Client: The target is a DUF302 domain-containing protein from Gammaproteobacteria: MEDKNSISEGRWVRKSSNSVKETADRLLARLDAFPEVMRVARLNQQDIAKLSGEEVNPTECLLIQNTTLVGKLLSANLEAGFELPVRVFIWQADDGQVWVRCTDIDHLDSAYQLNGADGAIAAINSLLPDWLDYMVAAS

The starting binder is a nanobody, numbered sequentially along its chain: EVQLQASGGGLVQAGGSLRLSCAASRSITILIFFGWYRQAPGKQRELVASISSVGRTDYPDSVKGRFAISRDNAENTVYLQMNSLKPEDTAVYYCNTVNRRFEEFWGQGTQVTVSS

Modelled complex:
């Protein structure tokens, strides 16, 4: 029997060695080295679900926004704004495994014709996977 | 501010190899990204290889398995090894880097011409 809903690691998806909270904390600590990245929001989605009476596993969503990325994307194509801010979603699956998934930067580059932003977009495309690796590494 | 000098271009027969160099005016250990791009006449510039500060490399399908990017921090230089070259690889090749402030720096191009 094939598991049609299984998730696997990839460029934008990781297994975390850390709790949901700790995984999120590590991203924010890493971002201290990147002053152009704004910390737009940190959403405790477990707490939000609880407001409607639903109990779910720990889960958080961080919204981050690189000022260079925003400027380059919007200057090239204002419609790309629908893809911002970058989302980093962290959740604990029913088997206890913590996962991380973030916005697919390859999609932004291909869908919005971001000429003139190639270097910055390529750098962000490279950098997010590195941040994911940092988030999930055992502390 | 970083200045980049790309070199190593030339004429090569199809199936041959060529190694491009991109020398940086400052230490490359503080830079977050290096990329090699190419542009053929009448075409848009395209990324053909990249390497991150932690050594992660990426390639488009058109060159995957044939091109390899590497870095030498002691020499402040990034390389592009191009193997199994095809006439379609003919282009001006540019190197690029990005700092932690996401400022971009570009080298002058070096011509690569692949003859049949």
């Amino acid at each position: 029997m094939e598991d049609k809903n299984s998730i696997s690691e990839g460029r934008w998806v990781r297994k975390s060695s850390n709790s949901v909270k700790e995984t999120a904390d590590r991203l924010l600590a890493r971002l201290d080295a990147f002053p152009e990245v704004m910390r737009v929001a940190r959403l405790n989605q477990q707490d939000i679900a609880k407001l409607s009476g639903e109990e779910v596993n720990p889960t958080e969503c961080l919204l981050i926004q690189n000022t260079t990325l925003v400027g380059k994307l919007l200057s090239a194509n204002l419609e790309a704004g629908f893809e911002l801010p970058v989302r980093v979603f962290i959740w604990q699956a029913d088997d206890g495994q913590v996962w991380v998934r973030c916005t697919d930067i390859d999609h932004l580059d291909s869908a919005y014709q971001l000429n003139g932003a190639d270097g910055a977009i390529a750098a962000i495309n490279s950098l997010l996977p590195d941040w994911l690796d940092y988030m999930v590494a055992a502390s | 501010e970083v200045q980049l000098q790309a070199s190593g271009g030339g004429l090569v027969q199809a199936g041959g190899s060529l190694r491009l160099s991109c020398a940086a005016s400052r230490s490359i250990t503080i830079l977050i990204f290096f990329g090699w791009y190419r542009q053929a006449p009448g075409k848009q510039r395209e990324l053909v290889a990249s390497i991150s500060s932690v050594g992660r490399t990426d390639y488009p399908d058109s060159v995957k398995g044939r091109f390899a990017i590497s870095r030498d921090n002691a020499e402040n230089t990034v390389y592009l090894q191009m193997n199994s070259l095809k006439p379609e690889d003919t282009a001006v090749y540019y190197c690029n880097t990005v700092n932690r402030r996401f400022e971009e720096f570009w080298g002058q191009g070096t011509q690569v011409t692949v003859s049949s």

Consultant: Every structure and outcome here is a computed prediction, not a measurement.

Client: Would R56G hurt how this binder sticks to the target?

Consultant: Yes, it's predicted to hurt. Arg56, in the binder's CDR2 loop, forms salt bridges with the target's Asp130 and Asp133 and rests against its Pro129. Glycine keeps none of these contacts. Losing them apparently outweighs any relief from removing a positive charge near the target's Arg14.

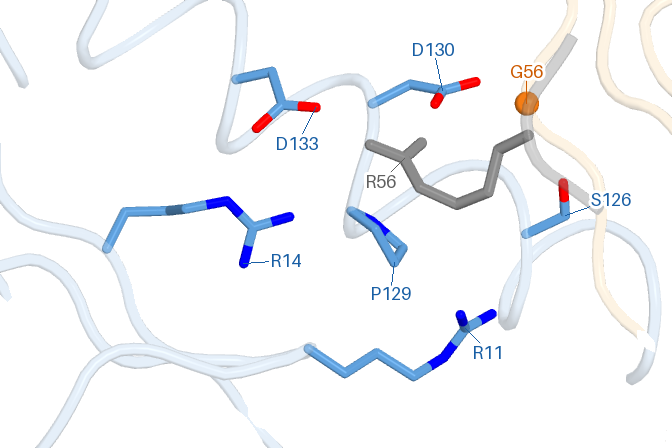
R56G is shown near target Asp130 and Asp133, with the old side chain gray, the new one orange and target residues blue. Each close-up shows one of several predicted models, with close polar atoms joined by dashes; the text goes by what most predictions agree on, which may be fewer bonds.

Client: Does E104Q make this a better binder?

Consultant: No, a worse one, by prediction. Glu104 in CDR3 pairs with the target's Lys72, lies against its Gly119 and Ala120, and hydrogen-bonds to that alanine's backbone. Glutamine is similar in size but neutral, which suggests the charge helps. The variant can't be placed reliably on the target, so that reading is tentative.

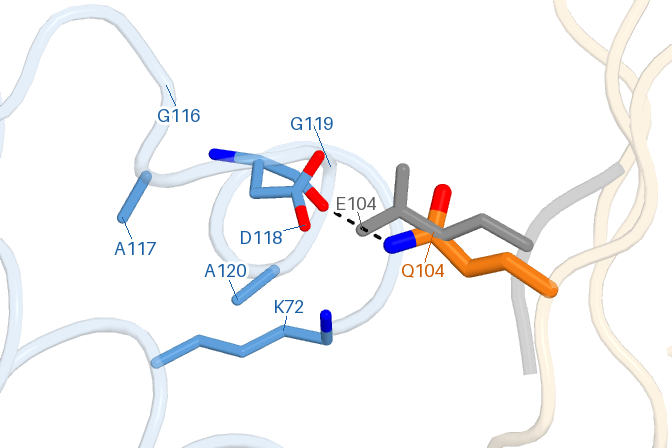
E104Q is shown with target Lys72, Gly119 and Ala120.

Client: Would N99D be a gain or a loss for binding?

Consultant: Neither one, as modelled. This CDR3 position makes no lasting contact with the target as either asparagine or aspartate, so the new charge has no evident partner. The starting sequence remains the best design so far.

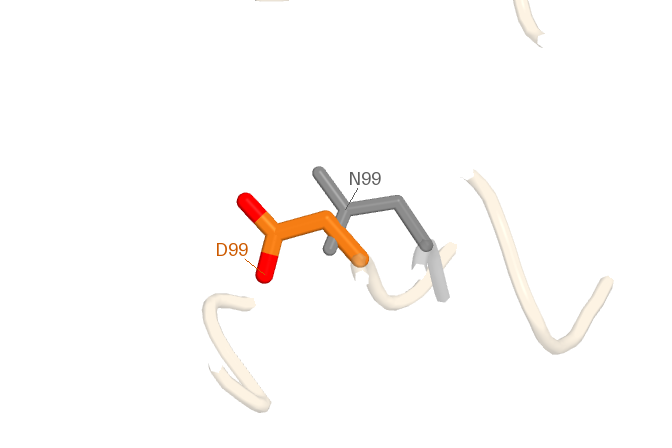
N99D is shown with no target residue close enough to draw.

Client: How does R100M alter the interaction with the target?

Consultant: The predicted interaction is enhanced. Arg100 in CDR3 only grazes the target's Ala33, Phe34 and Glu36, whereas methionine settles against Ala33 and Phe34. A flexible nonpolar side chain probably suits that hydrophobic pair better than a charged one. Binder Phe102 also gains contact with target Phe34, and binder Glu104 gains a hydrogen bond to the backbone of target Gly119. R100M is carried forward.

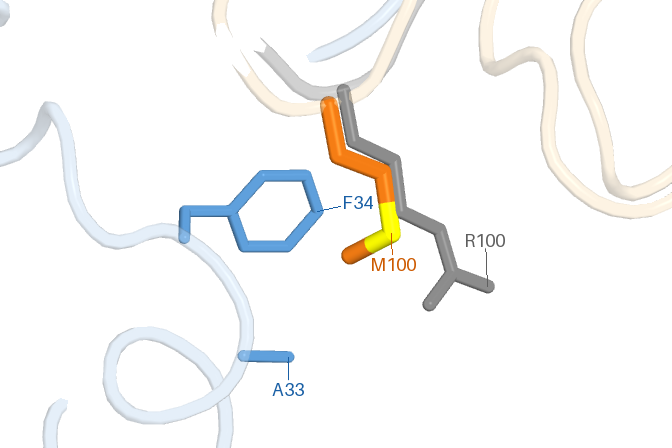
R100M is shown beside target Ala33 and Phe34.

Client: If F33T went into that design, would the complex be more or less stable?

Consultant: Much less stable, by prediction. Phe33 in CDR1 covers Ala122, Ala123 and Ser126 on a target helix. Threonine touches Ala122 and hydrogen-bonds to Ser126, but gives up Ala123. Despite some new packing elsewhere, binder Ser52 and Val54 lose target Asp130, and binder Met100 loses target Ala33. A broad ring seems to cover these small helix residues better.

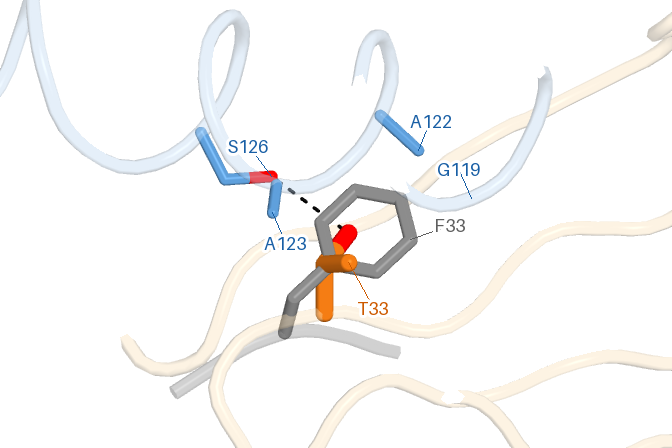
F33T is shown against target Ala122, Ala123 and Ser126.

Client: What would you expect if F102M were applied and tested against the target?

Consultant: Expect much weaker binding. Phe102 in CDR3 nestles among the target's Phe34, Asn66, Thr68, Ile124 and Leu127. Methionine is also hydrophobic but lacks the flat, rigid ring, so shape may matter here. There is no dependable model of the new contacts.

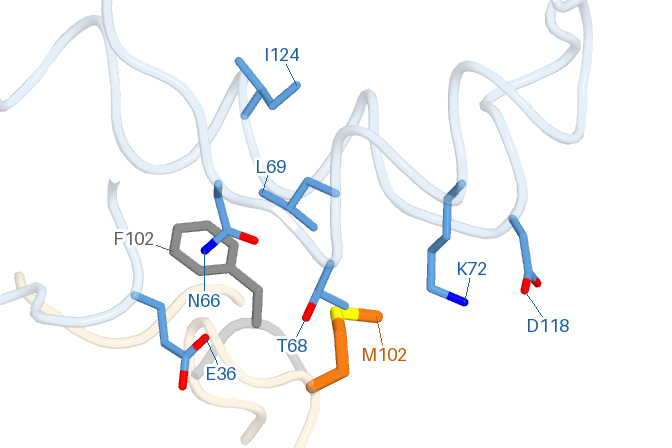
F102M is shown with target Asn66, Thr68 and Ile124.

Client: Would S52N+R56M+E104R hurt how the binder sticks?

Consultant: Yes, it's predicted to hurt badly. In the best design so far, Ser52 in CDR2 hydrogen-bonds to target Asp130. The other replacements remove the charge that pairs with target Asp130 and Asp133 and put a positive charge where glutamate pairs with target Lys72. Those charge changes are plausible causes, but the variant's placement is uncertain and no single replacement can be blamed.

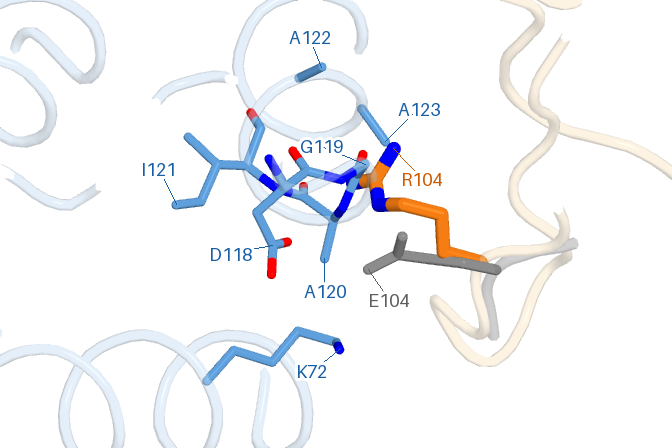
E104R is shown near target Lys72 and Asp118, with the variant laid onto the earlier design's pose.

Client: Does F102Y make it a better binder?

Consultant: No, it's predicted to be a far worse one. Tyrosine keeps the ring and adds a hydroxyl, which needs room and a hydrogen-bond partner. The site lined by target Phe34, Ile124 and Leu127 may not accommodate it, though no trustworthy bound arrangement emerges to confirm this.

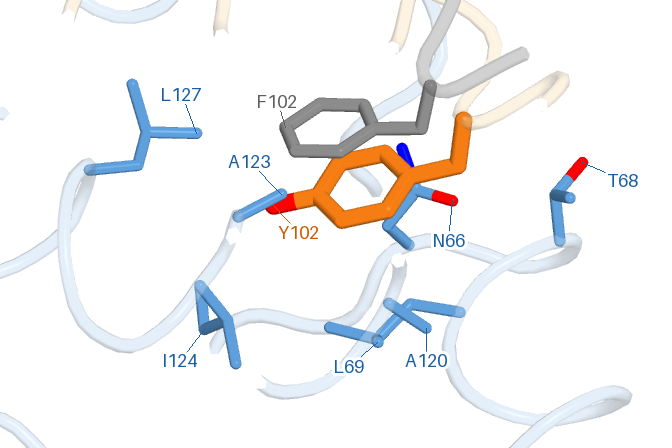
F102Y is shown among target Asn66, Thr68, Ile124 and Leu127.

Client: Would R56N be a gain or a loss?

Consultant: A large predicted loss. Asparagine still hydrogen-bonds to target Asp130, but the salt bridges to Asp130 and Asp133 and the contact with Pro129 are gone. As with glycine, the result suggests that this acidic patch favors arginine's reach and positive charge.

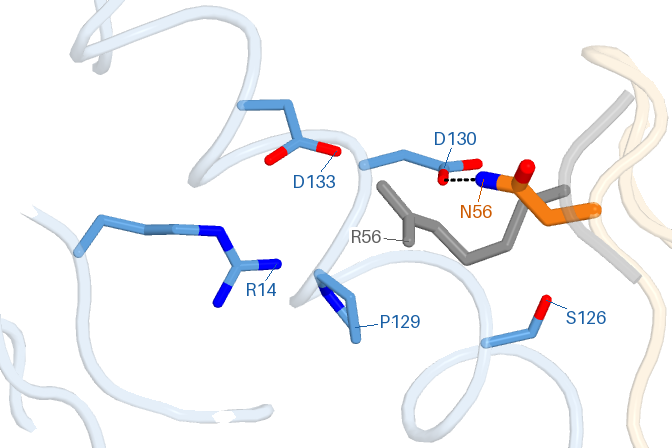
R56N is shown with target Pro129, Asp130 and Asp133.

Client: How does S52H alter the interaction?

Consultant: The predicted interaction is greatly diminished. The binder's small serine hydrogen-bonds to target Asp130, and a histidine ring may be too bulky or wrongly shaped to take its place. That is only an inference, since the modelled complex is too uncertain to read.

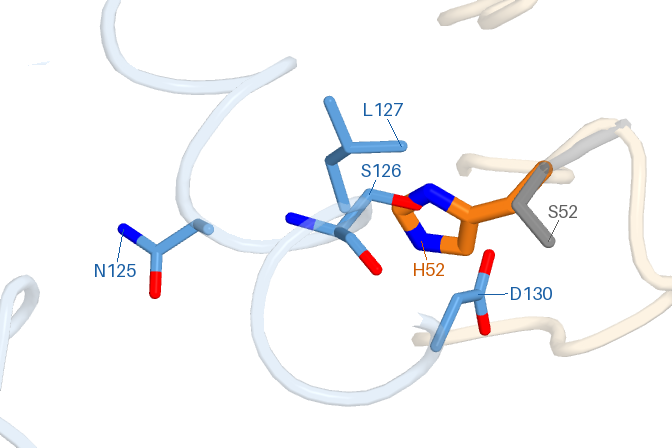
S52H is shown near target Ser126, Leu127 and Asp130, with the variant laid onto the earlier design's pose.

Client: If I32V+F33V+D58E went in, would the complex be more or less stable?

Consultant: Far less stable, as computed. Both CDR1 side chains shrink: position 32 trades target Phe34 for Leu127, and position 33 loses target Ala122. Binder Met100 and Phe102 also lose target Ala33 and Ile124, respectively. In CDR2, Glu58 keeps the salt bridge that aspartate makes with target Arg11. Thinner hydrophobic packing is the likelier cause, although the replacements aren't separated.

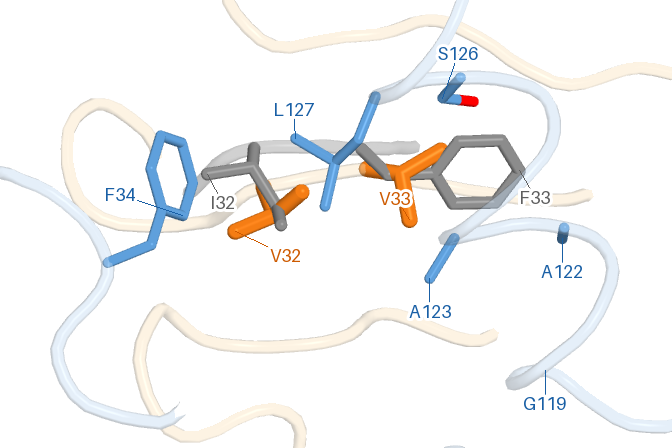
I32V and F33V are shown with target Phe34, Ala122, Ala123, Ser126 and Leu127.

Client: What would you expect from N96L?

Consultant: Expect weaker binding, likely. Asparagine and leucine at this CDR3 position both just brush target Gly119. Elsewhere, binder Tyr37 gains a hydrogen bond to the backbone of target Asp118, while binder Glu104 leans on target Lys72 and is no longer close to Asp118's negative charge. These contacts don't explain the loss.

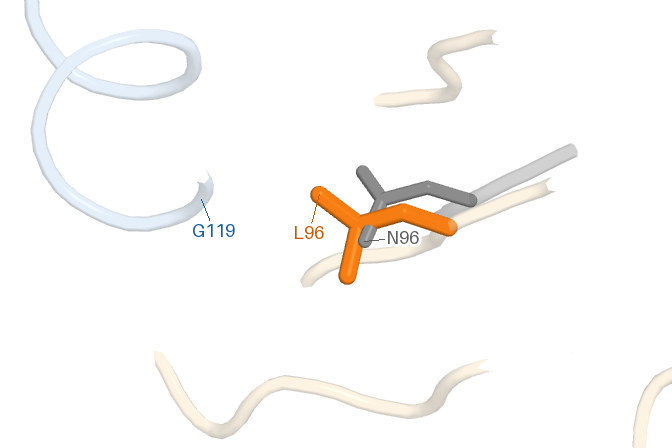
N96L is shown near target Gly119.

Client: Would F102K hurt binding?

Consultant: Yes, it's predicted to hurt severely, and the binder finds no convincing position on the target. Lysine replaces the ring that contacts target Phe34, Ile124 and Leu127, and burying a charge among those nonpolar residues is probably costly.

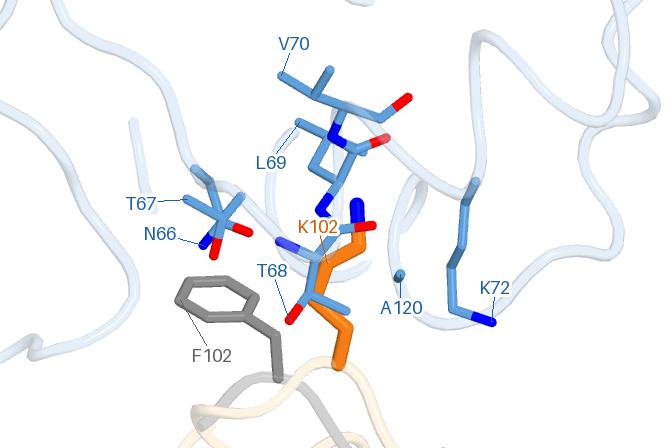
F102K is shown near target Asn66, Thr68 and Lys72, with the variant laid onto the earlier design's pose.

Client: Does F33Y+V54K+E104M make it a better binder?

Consultant: No, a worse one, by prediction. Binder Tyr33 keeps phenylalanine's helix contacts, and Lys54 in CDR2 touches target Asp130 as valine does, without forming a salt bridge. Binder Met104 lies against target Lys72, Gly119 and Ala120 but lacks glutamate's salt bridge and hydrogen bond. Some contacts appear elsewhere, including binder Gln44 with target Asn115, yet CDR3 loses packing on target Ala123 and Thr68 and a salt bridge to target Glu36. This variant alone can't apportion the loss.

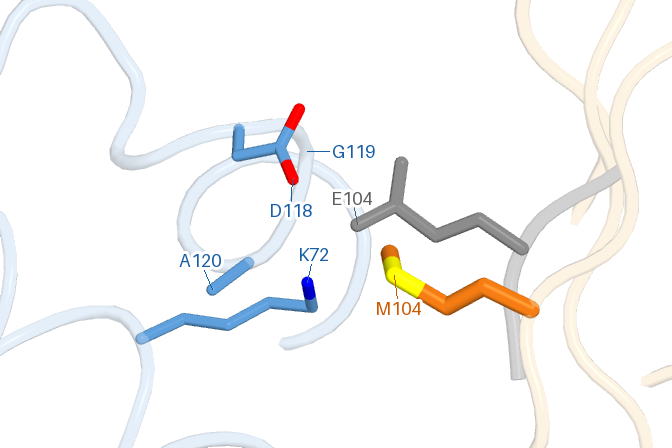
E104M is shown with target Lys72, Gly119 and Ala120.

Client: Would F33Y alone be a gain or a loss?

Consultant: A predicted loss. Both rings touch target Ala122, Ala123 and Ser126, so the contacts don't reveal why the hydroxyl is unwelcome. This replacement could account for at least part of the previous variant's decline. The best design so far still carries only R100M.

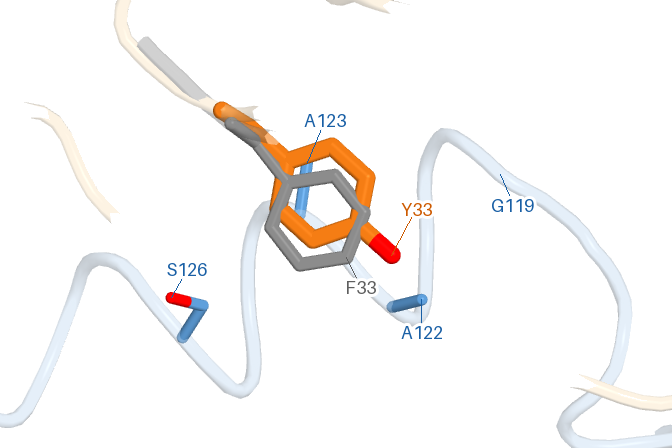
F33Y is shown against target Ala122, Ala123 and Ser126.

Client: How does V54Y+D58E+E104D alter the interaction?

Consultant: The predicted interaction is enhanced. Binder Val54 touches only target Asp130, while tyrosine also reaches the target's Arg30, Leu127 and Trp131 and hydrogen-bonds to Arg30. Binder Glu58 keeps the salt bridge to target Arg11. The binder's shorter Asp104 holds the backbone of target Gly119 but loses Lys72 and Ala120, and the backbone of binder Arg101 gains a hydrogen bond to target Thr68. Tyrosine's wider coverage is a plausible contributor, but no variant isolates it. All three replacements are carried forward.

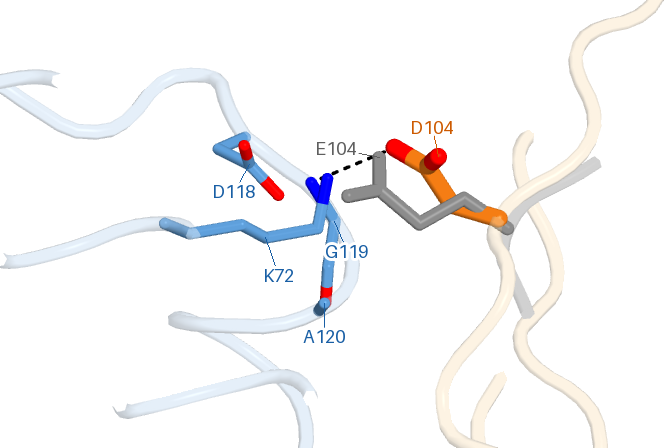
E104D is shown with target Lys72, Asp118 and Gly119.

Client: If R56Y+E58Y+R101I went into that design, would the complex be more or less stable?

Consultant: Much less stable, by prediction. The tyrosines remove the CDR2 charges that pair with target Asp130, Asp133 and Arg11, and isoleucine replaces a CDR3 arginine lying against target Glu36. Lost charge complementarity is a reasonable guess, but without a reliable structure or separate variants the individual effects stay unclear.

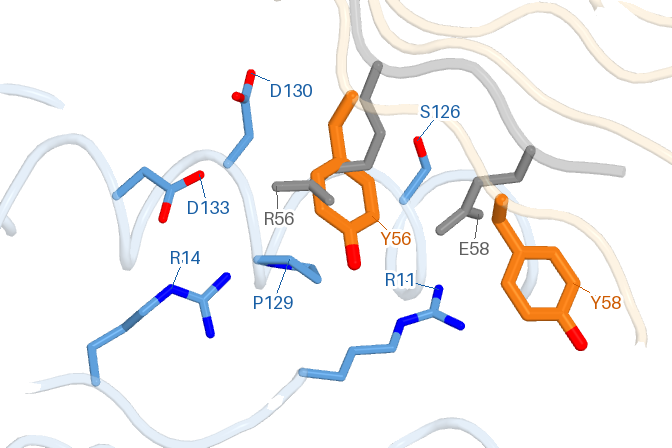
R56Y and E58Y are shown with target Arg11, Asp130 and Asp133.

Client: What would you expect if S52N alone were applied to the best design so far?

Consultant: Expect stronger binding, probably. Asparagine keeps serine's hydrogen bond to target Asp130, adds others to the side chain and backbone of target Ser126, and touches target Leu127. Its amide can both donate and accept hydrogen bonds, and seems to fit where histidine doesn't. Binder Tyr54 now hydrogen-bonds to target Trp131 and binder Asp104 pairs with target Lys72, although binder Arg56 comes near the like charge of target Arg11. S52N is kept. Its earlier appearance alongside R56M+E104R shows how a poor combination can include a replacement that helps in another setting.

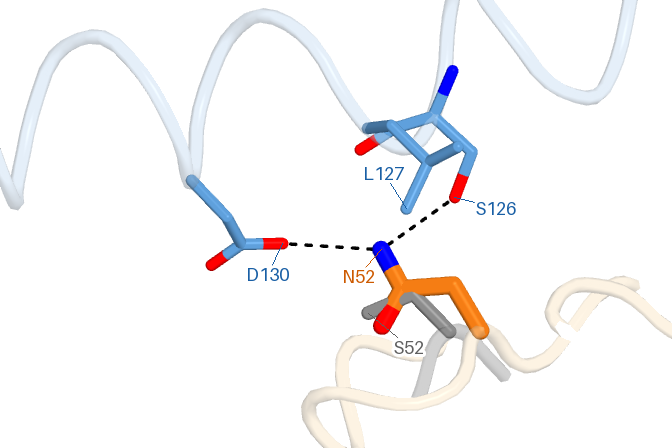
S52N is shown with target Ser126, Leu127 and Asp130.

Client: Which design is best overall?

Consultant: The one carrying S52N+V54Y+D58E+R100M+E104D. It is predicted to bind far better than the starting nanobody, and its interface is modelled with confidence.

Its sequence is: EVQLQASGGGLVQAGGSLRLSCAASRSITILIFFGWYRQAPGKQRELVASINSYGRTEYPDSVKGRFAISRDNAENTVYLQMNSLKPEDTAVYYCNTVNMRFEDFWGQGTQVTVSS

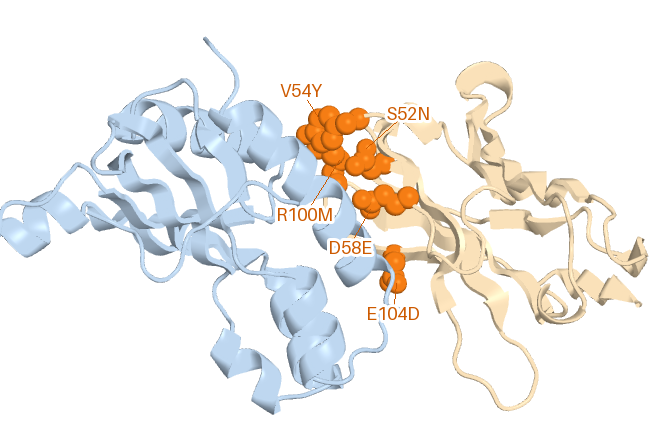
The whole final complex is shown with the target pale blue, the binder pale orange and the side chains that differ from the start as orange spheres.

Client: What does this target want from a binder?

Consultant: The predictions favor a nonpolar core with phenylalanine at binder positions 33 and 102. Phe33 covers the target helix at Ala122, Ala123 and Ser126, while Phe102 fits among target Phe34, Ile124 and Leu127. Methionine at binder position 100 extends that packing onto target Ala33 and Phe34.

Around the core, they favor well-matched polar groups: a compact amide at binder position 52 for target Ser126 and Asp130, and arginine at 56 for target Asp130 and Asp133. The best design also has acidic residues at 58 and 104, facing target Arg11 and Lys72, and tyrosine at 54, reaching target Arg30 and Trp131. The particular choices at those three positions are supported only as a set.

The predictions argue against shrinking binder Phe33, adding a hydroxyl to either core ring, or putting methionine or lysine at 102. They also disfavor histidine at 52, leucine at 96, and giving up the charge at 56 or 104.